A histidine, the first of an adjacent pair, sits on a strand of the target where both chains of an antibody can reach it. The target is a MaoC/PaaZ C-terminal domain-containing protein from an unclassified Streptomyces, and the binder is an antibody Fv.

Target sequence: MRYWDDFVTGQHHALGTIELTEAEIVRFAEQFDPQPYHLSGGGRDSLFGGLVASGWHTASAFMRRYVEVVLADSAAEGSPGVDQLRWLRPVRPGERFTASITVTGSSLSLTRPGCGTVHNHCALVRDDGTETMTMTLHAMFRKRPAA

Starting design: VH: EVQLVQSGPELKKPGASVKVSCKASGYTVTLPIMNWVRQAPGQGLEWMGWINFYNSKTTYADDFKGRFVFSLDTSVSTAYLQISSLKAEDTAVYYCERINVAGNWGQGTLVTVSS VL: DIQVTQSPSSLSASVGDRVTITCITSTDVRNLLNWYQQKPGKVPKLLISGASTLAPGVPSRFSGSGSGTDFTLTISSLQPEDVATYYCLQNVSAVFTFGQGTKVEIK

The predicted pose of the binder on its target:
Amino acid sequence: MRYWDDFVTGQHHALGTIELTEAEIVRFAEQFDPQPYHLSGGGRDSLFGGLVASGWHTASAFMRRYVEVVLADSAAEGSPGVDQLRWLRPVRPGERFTASITVTGSSLSLTRPGCGTVHNHCALVRDDGTETMTMTLHAMFRKRPAA
Amino acid sequence: EVQLVQSGPELKKPGASVKVSCKASGYTVTLPIMNWVRQAPGQGLEWMGWINFYNSKTTYADDFKGRFVFSLDTSVSTAYLQISSLKAEDTAVYYCERINVAGNWGQGTLVTVSS
Amino acid sequence: DIQVTQSPSSLSASVGDRVTITCITSTDVRNLLNWYQQKPGKVPKLLISGASTLAPGVPSRFSGSGSGTDFTLTISSLQPEDVATYYCLQNVSAVFTFGQGTKVEIK
């Protein structure tokens, strides 16, 4: 189980790969971001020239990887938010991406004894090496209990 | 698309100093951690330490505490390695590297120290 | 500091052979272990992060396995372009450690 103490600045955590199908892109958009360029048959007349995933979908897919690889076996206690979320490039059906975080800092909570915050630089990188989404994600964890 | 471009090769005499630069170019990107790695001729990779662009904090491997100083200029997205009191055994290629899944390495800077 | 030991230090193999390189750490590094390839005269290149995640563009003949203290890089069918020195790196602590390298040559 990972506690706040286990996250050390400089650590790089590989979160695995992501690929979104056309059906997944359309299904997400129908619920949450129904712009024409995120829906079936849309986007031909847009600057995208075709179907692209919602940026919120790519962030959500990233979060799933983070939960599965890091948070699920951790003393996670939520998040105060993200900073500098950027959607740098379109995400298209069938493109493959690799997700990762780099720990950039940590601090103890002044208001929640026994907890601290870990600051993560998050990235999604397409197979050609292009960064397509970046953000700084702040995650809270309990400290390791005293023996 | 992010490229790390290092300064050119240096030829120095013992006792001199050298400053190697590593500039990130490409899209606007956050560079939270920059690593420095040394490779002496015919030798393996040695991790020297890192500098945190976010807060300027540094960590050095034990063998690199003292004469080796990392610094940065965030306004131009550039990290620096300064080596003072150069010795012949400092002859090596020095790399900057940004850990991510894309594996961004600078092209390396050869520093040669000879009398 | 965390000690990282690779074996073998060098090997020669034929095209098509399965090649295995091991990396052992002195303490538990979980899965925070990377593999790098450095071809002669070239800069190092990331092959694998997180013990088993292939970097973008790396051929599927490369694979990584292990966790904790014992890690393996496997080349399922050695190709001529795989002639290189391979390094592992732990990044679980603030002080990172490279293995000493494994030189791979073609017979």

That histidine is His12. Target residues have no prefix, while binder residues take H: or L: for the heavy or light chain, numbered sequentially along each. All structures and outcomes here are computed, not measured. Each mutant is built on and compared with the best design so far, called the reference.

Tighter or looser binding with phenylalanine in place of H:Asn52 and proline in place of L:Gly50? The asparagine, in CDR-H2, hydrogen-bonds to the Thr104 backbone. The glycine, in CDR-L2, grazes Ala14.

Result: Much looser, by prediction. No reliable binding pose emerges. Phenylalanine cannot make that hydrogen bond, and proline may strain its loop, so either could be responsible.

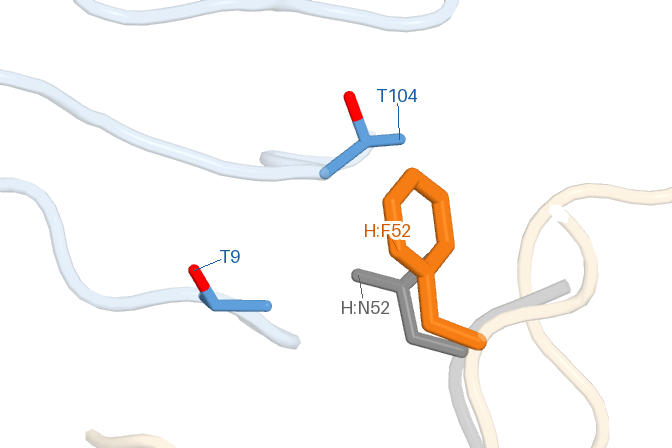
Phenylalanine in place of H:Asn52 near Thr9 and Thr104, overlaid on the reference pose, with the old side chain gray, the new one orange and target residues blue. These views use one predicted model apiece and draw its polar contacts as dashes; the text follows the consensus of the predictions, so the two can differ.

Would glutamate in place of H:Ile99 and leucine in place of L:Val92 be a step backward? The CDR-H3 isoleucine rests against His12, and the CDR-L3 valine's backbone hydrogen-bonds to Gln11.

Result: Yes, predicted binding worsens sharply. The mutant cannot be placed with confidence. Burying a charge where a hydrocarbon sat is a plausible cost, though the leucine may contribute.

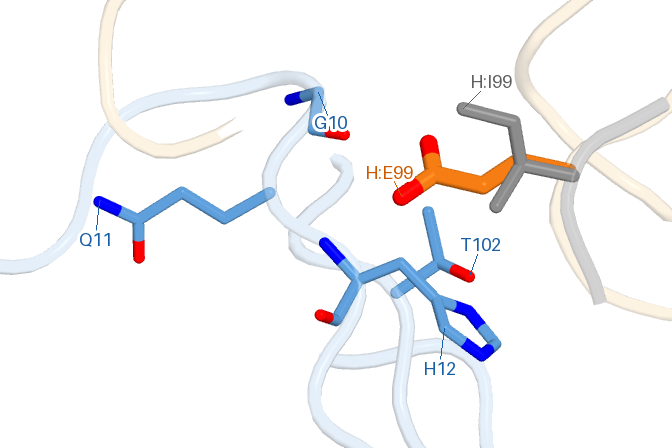
Glutamate in place of H:Ile99 near His12 and Thr102, overlaid on the reference pose.

Do tryptophan in place of L:Arg30 and lysine in place of L:Ser49 make the association less stable? The CDR-L1 arginine forms a salt bridge with Asp6, close to the like charges of Arg2 and Arg144. The framework serine brushes His12 and Ala14.

Result: Yes, the modelled association becomes far less stable. The pose is uncertain, but tryptophan gives up the salt bridge, and lysine may crowd the strand.

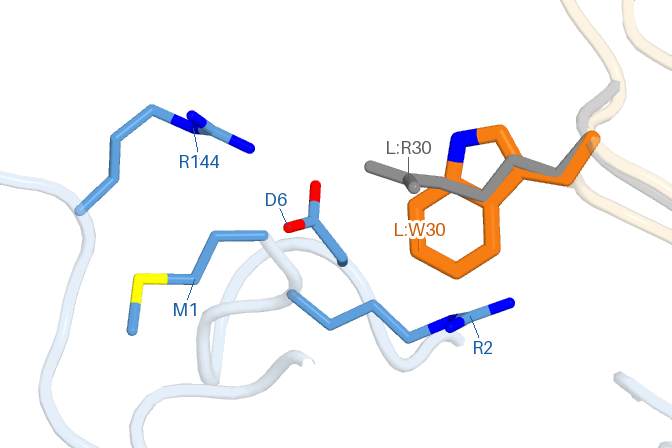
Tryptophan in place of L:Arg30 near Arg2, Asp6 and Arg144, overlaid on the reference pose.

Claim: with tyrosine in place of H:Asn52 and tryptophan in place of L:Ala94, mutant and reference bind about equally. True or false? The asparagine bonds to the Thr104 backbone, and the CDR-L3 alanine skims Val8 and Thr9.

Result: False; the mutant is predicted to bind far worse. There is no dependable pose to inspect. Either ring may be too large for its position.

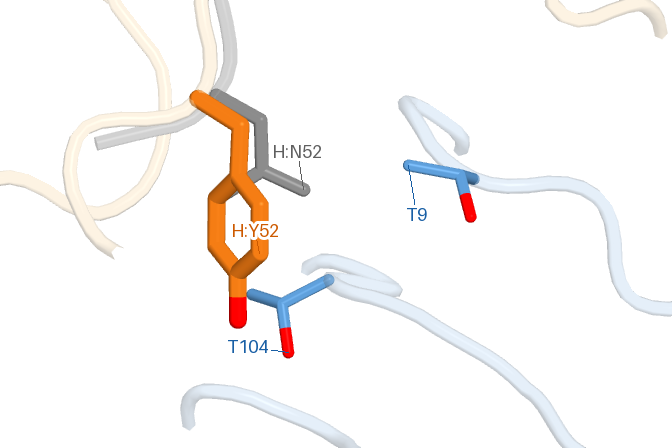
Tyrosine in place of H:Asn52 near Thr9 and Thr104, overlaid on the reference pose.

Tighter or looser binding with valine in place of L:Ala94 and isoleucine in place of L:Phe96? Both lie in CDR-L3, the alanine beside Val8 and Thr9 and the phenylalanine against Gly10.

Result: Far looser, the prediction says. No clear pose forms. Glycine leaves its backbone exposed, and a flat ring may cover it better than a branched side chain, although the valine could also be at fault.

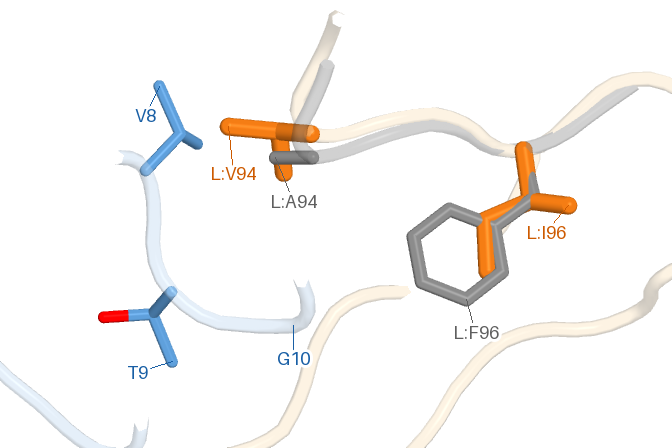
Valine in place of L:Ala94 and isoleucine in place of L:Phe96 near Val8, Thr9 and Gly10, overlaid on the reference pose.

Would asparagine in place of L:Leu32 and tyrosine in place of L:Leu54 be a step backward? The first leucine, in CDR-L1, lies against Gln11 and His13. The second, in CDR-L2, just reaches Thr98.

Result: Yes, computed binding worsens greatly. The docking is unresolved. A polar asparagine may be a poor substitute for leucine's packing, but its effect cannot be separated from the tyrosine's.

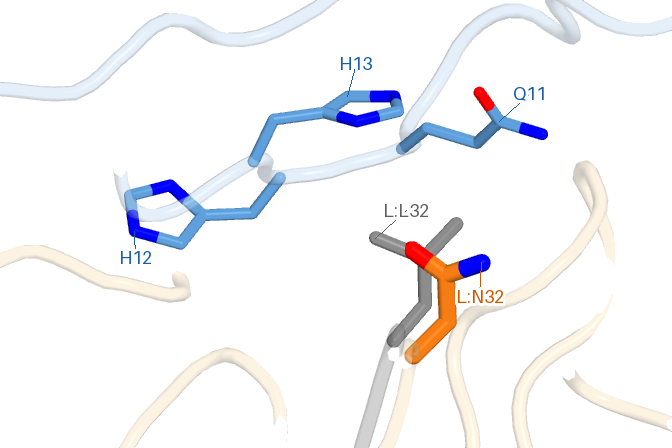
Asparagine in place of L:Leu32 near Gln11, His12 and His13, overlaid on the reference pose.

Do valine in place of H:Thr30 and aspartate in place of H:Asn55 make the association less stable? The CDR-H1 threonine grazes His121, while the CDR-H2 asparagine has no consistent target contact.

Result: No, the predicted association becomes more stable, and both changes enter the reference. The valine still only grazes His121, the aspartate finds no steady partner, and H:Pro32 loses its packing against Thr104. These contacts do not explain the gain.

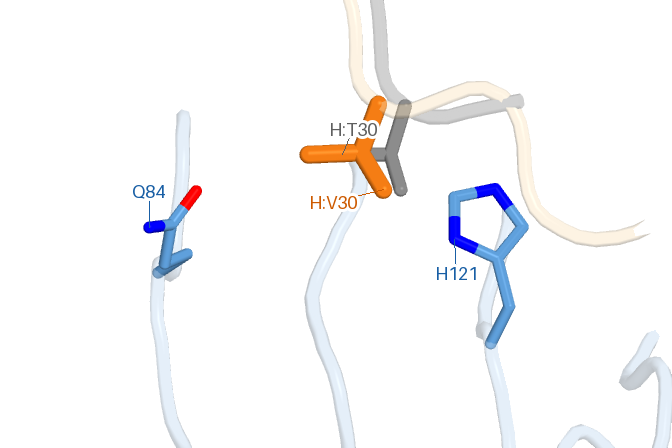
Valine in place of H:Thr30, with Gln84 and His121.

Claim: tyrosine in place of L:Asn91 leaves binding about equal to the reference. True or false? This CDR-L3 asparagine lightly touches Gly10, Gln11 and His12.

Result: False; the mutant is predicted to bind worse. Tyrosine presses against Gln11 and His12, so more contact is not automatically better. A small polar side chain probably suits this spot more than a bulky ring.

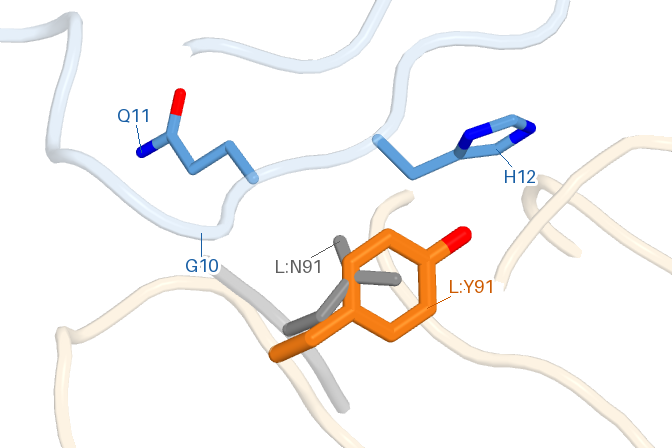
Tyrosine in place of L:Asn91, with Gly10, Gln11 and His12.

Tighter or looser binding with tryptophan in place of L:Arg30, lysine in place of L:Asn91 and threonine in place of L:Phe96? The arginine pairs with Asp6, the asparagine skims Gly10 through His12, and the phenylalanine covers Gly10.

Result: Much looser, as modelled. Tryptophan lies against Arg2 and Asp6 without a salt bridge, lysine only brushes Gln11 and His12, and threonine makes no lasting contact. The lost charge pair and the lost cover on Gly10 are both suspects.

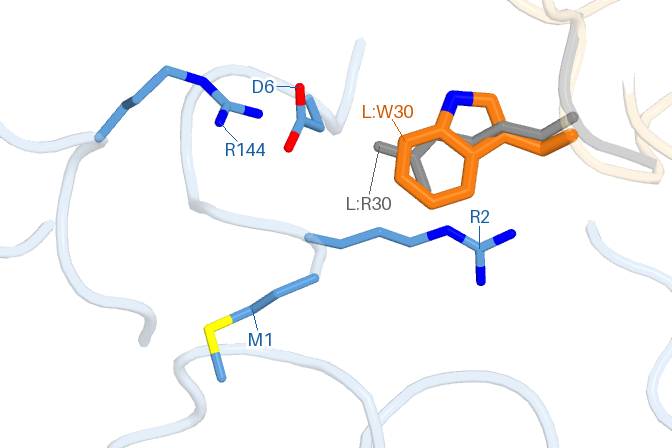
Tryptophan in place of L:Arg30, with Arg2, Asp6 and Arg144.

Would methionine in place of L:Leu32, which rests on Gln11 and His13, be a step backward?

Result: Yes, predicted binding worsens a great deal. Methionine keeps both contacts and adds His12, but L:Thr53 loses its packing against Ala14. Since the asparagine-bearing mutant also fares badly, this position may need leucine's branched shape as well as its hydrophobicity.

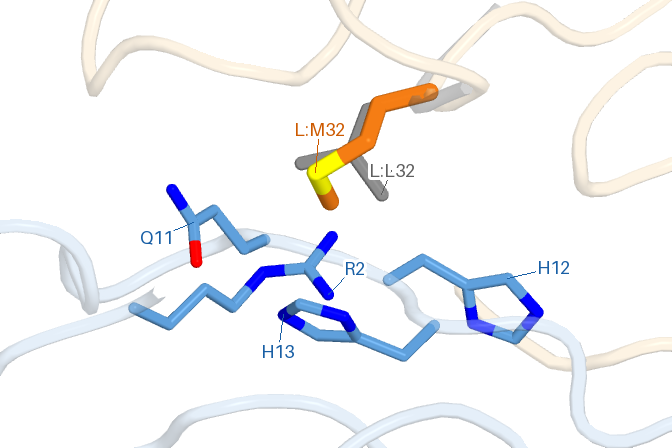
Methionine in place of L:Leu32, with Gln11, His12 and His13.

Do histidine in place of H:Tyr54 and arginine in place of L:Pro56 make the association less stable? The CDR-H2 tyrosine just meets Thr104, and the CDR-L2 proline sits against Asp127.

Result: Yes, the computed association becomes far less stable. Histidine grazes Thr104 and Thr136, and arginine lies along Asp127 and Gly129 without forming a salt bridge. H:Pro32 regains Thr104, but the L:Arg30 bridge to Asp6 and the L:Thr53 packing against Ala14 disappear, suggesting an unfavorable shift of the light chain.

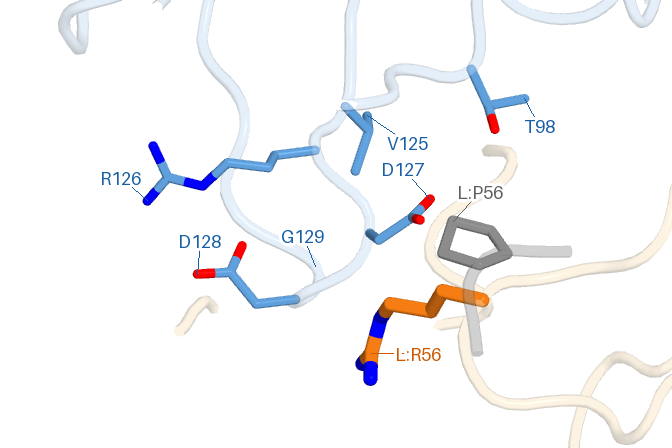
Arginine in place of L:Pro56, with Val125, Asp127 and Gly129.

Claim: with leucine in place of H:Pro32, aspartate in place of H:Tyr54 and valine in place of L:Phe96, mutant and reference bind about equally. True or false? The CDR-H1 proline leans on His121, the tyrosine brushes Thr104, and the phenylalanine covers Gly10.

Result: False; the mutant is expected to bind far worse. It has no trustworthy pose. Each mutant so far lacking L:Phe96 fares badly, which suggests the ring matters, though none changes it alone.

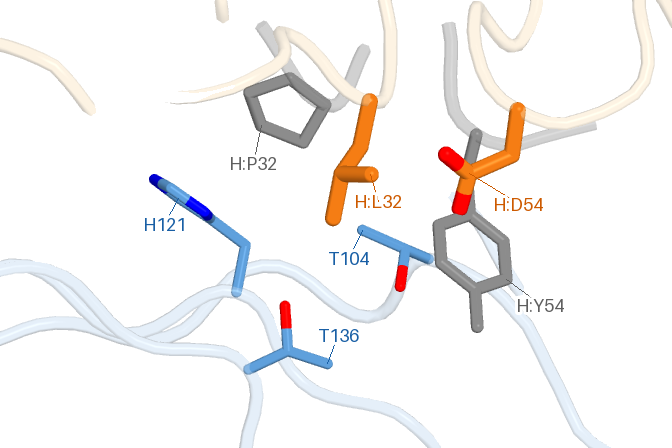
Leucine in place of H:Pro32 and aspartate in place of H:Tyr54 near Thr104, His121 and Thr136, overlaid on the reference pose.

Tighter or looser binding with valine in place of L:Thr53, a CDR-L2 residue lying against Ala14?

Result: Tighter, by prediction, and this mutant becomes the reference. Valine keeps Ala14 and adds Gly16, although H:Tyr27 stops packing against Arg89. Trading a hydroxyl for a methyl preserves the shape and probably better matches this small nonpolar patch.

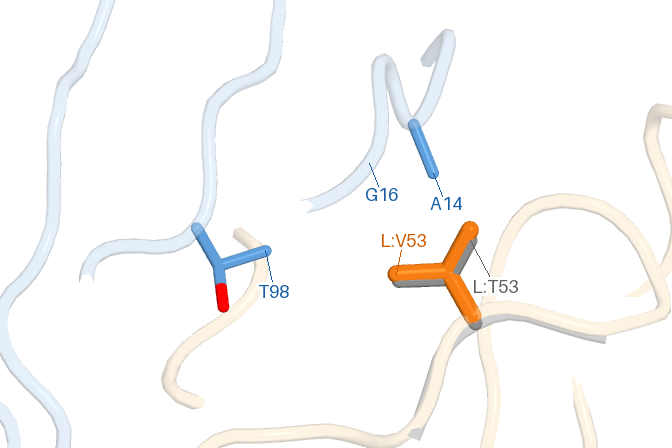
Valine in place of L:Thr53, with Ala14, Gly16 and Thr98.

Would glycine in place of H:Thr28, isoleucine in place of H:Leu31 and asparagine in place of L:Ser93 be a step backward? Neither CDR-H1 residue consistently touches the target, and the CDR-L3 serine only grazes Val8.

Result: No, a predicted step forward, and all three join the reference. Glycine brushes Leu88 and Glu131, isoleucine has no steady contact, and asparagine still grazes Val8. Elsewhere, H:Val30 settles against His121 and H:Asn100 gains a hydrogen bond to Glu131. The heavy-chain loops may seat better, but no single change can take the credit.

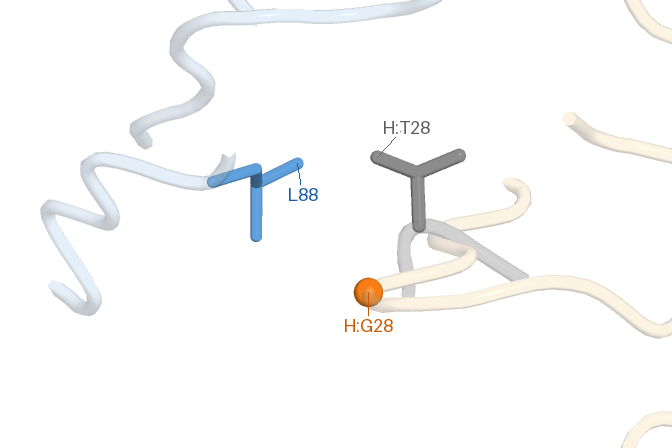
Glycine in place of H:Thr28 near Leu88, with the earlier binder overlaid on the mutant's pose.

Do alanine in place of H:Gly28 and arginine in place of L:Asn91 make the association less stable? The glycine brushes Leu88 and Glu131, and in this reference the asparagine hydrogen-bonds to the His12 backbone.

Result: Yes, the predicted association becomes far less stable. No convincing pose remains. Arginine may be too large to preserve that bond, consistent with the tyrosine and lysine mutants here, though alanine could also hinder CDR-H1.

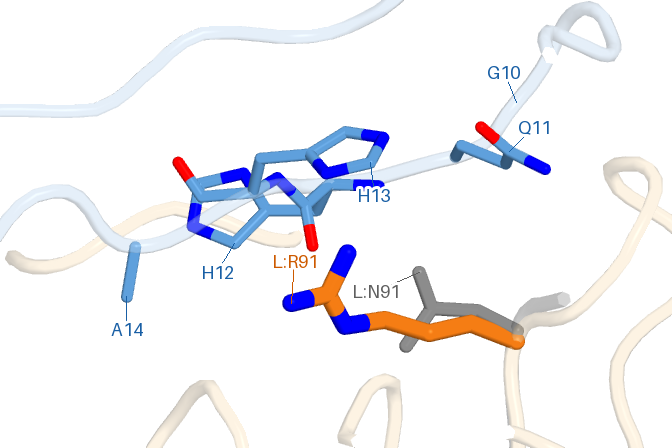
Arginine in place of L:Asn91 near Gln11, His12 and His13, overlaid on the reference pose.

The best design overall carries H:Gly28, H:Val30, H:Ile31, H:Asp55, L:Val53 and L:Asn93. It is predicted to bind far better than the start, and its interface is modelled with confidence.

Final design: VH: EVQLVQSGPELKKPGASVKVSCKASGYGVVIPIMNWVRQAPGQGLEWMGWINFYDSKTTYADDFKGRFVFSLDTSVSTAYLQISSLKAEDTAVYYCERINVAGNWGQGTLVTVSS VL: DIQVTQSPSSLSASVGDRVTITCITSTDVRNLLNWYQQKPGKVPKLLISGASVLAPGVPSRFSGSGSGTDFTLTISSLQPEDVATYYCLQNVNAVFTFGQGTKVEIK

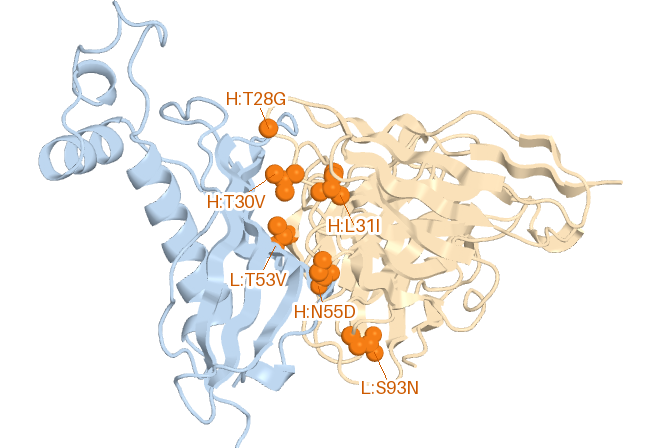
The whole final complex, with the target pale blue, the binder pale orange and side chains that differ from the start as orange spheres.

What does this target want from a binder? The predictions favor a close fit along Gly10 to Gly16: an aromatic L:Phe96 over Gly10, a branched hydrophobic L:Leu32 against Gln11 and His13, a nonpolar H:Ile99 on His12, and a small hydrophobic L:Val53 on Ala14 and Gly16. A compact, polar L:Asn91 bonds to the His12 backbone, while the L:Val92 backbone bonds to Gln11. The evidence is cleanest for L:Leu32, L:Val53 and L:Asn91, whose positions are tested by single changes.

Around that stretch, the favored design keeps salt bridges from L:Arg30 to Asp6 and H:Arg98 to Glu131, along with hydrogen bonds from H:Asn52 to the Thr104 backbone and H:Asn100 to Glu131. Compact nonpolar side chains add packing, with H:Val30 and H:Pro32 on His121 and H:Val101 on Thr98, Ser100 and Val125.

The predictions argue against enlarging L:Asn91 or swapping out L:Leu32 and, less directly, against giving up the L:Phe96 ring, putting a charge at H:Ile99, or trading polar anchors for aromatic bulk. They favor keeping the center intact and making modest changes around its edge.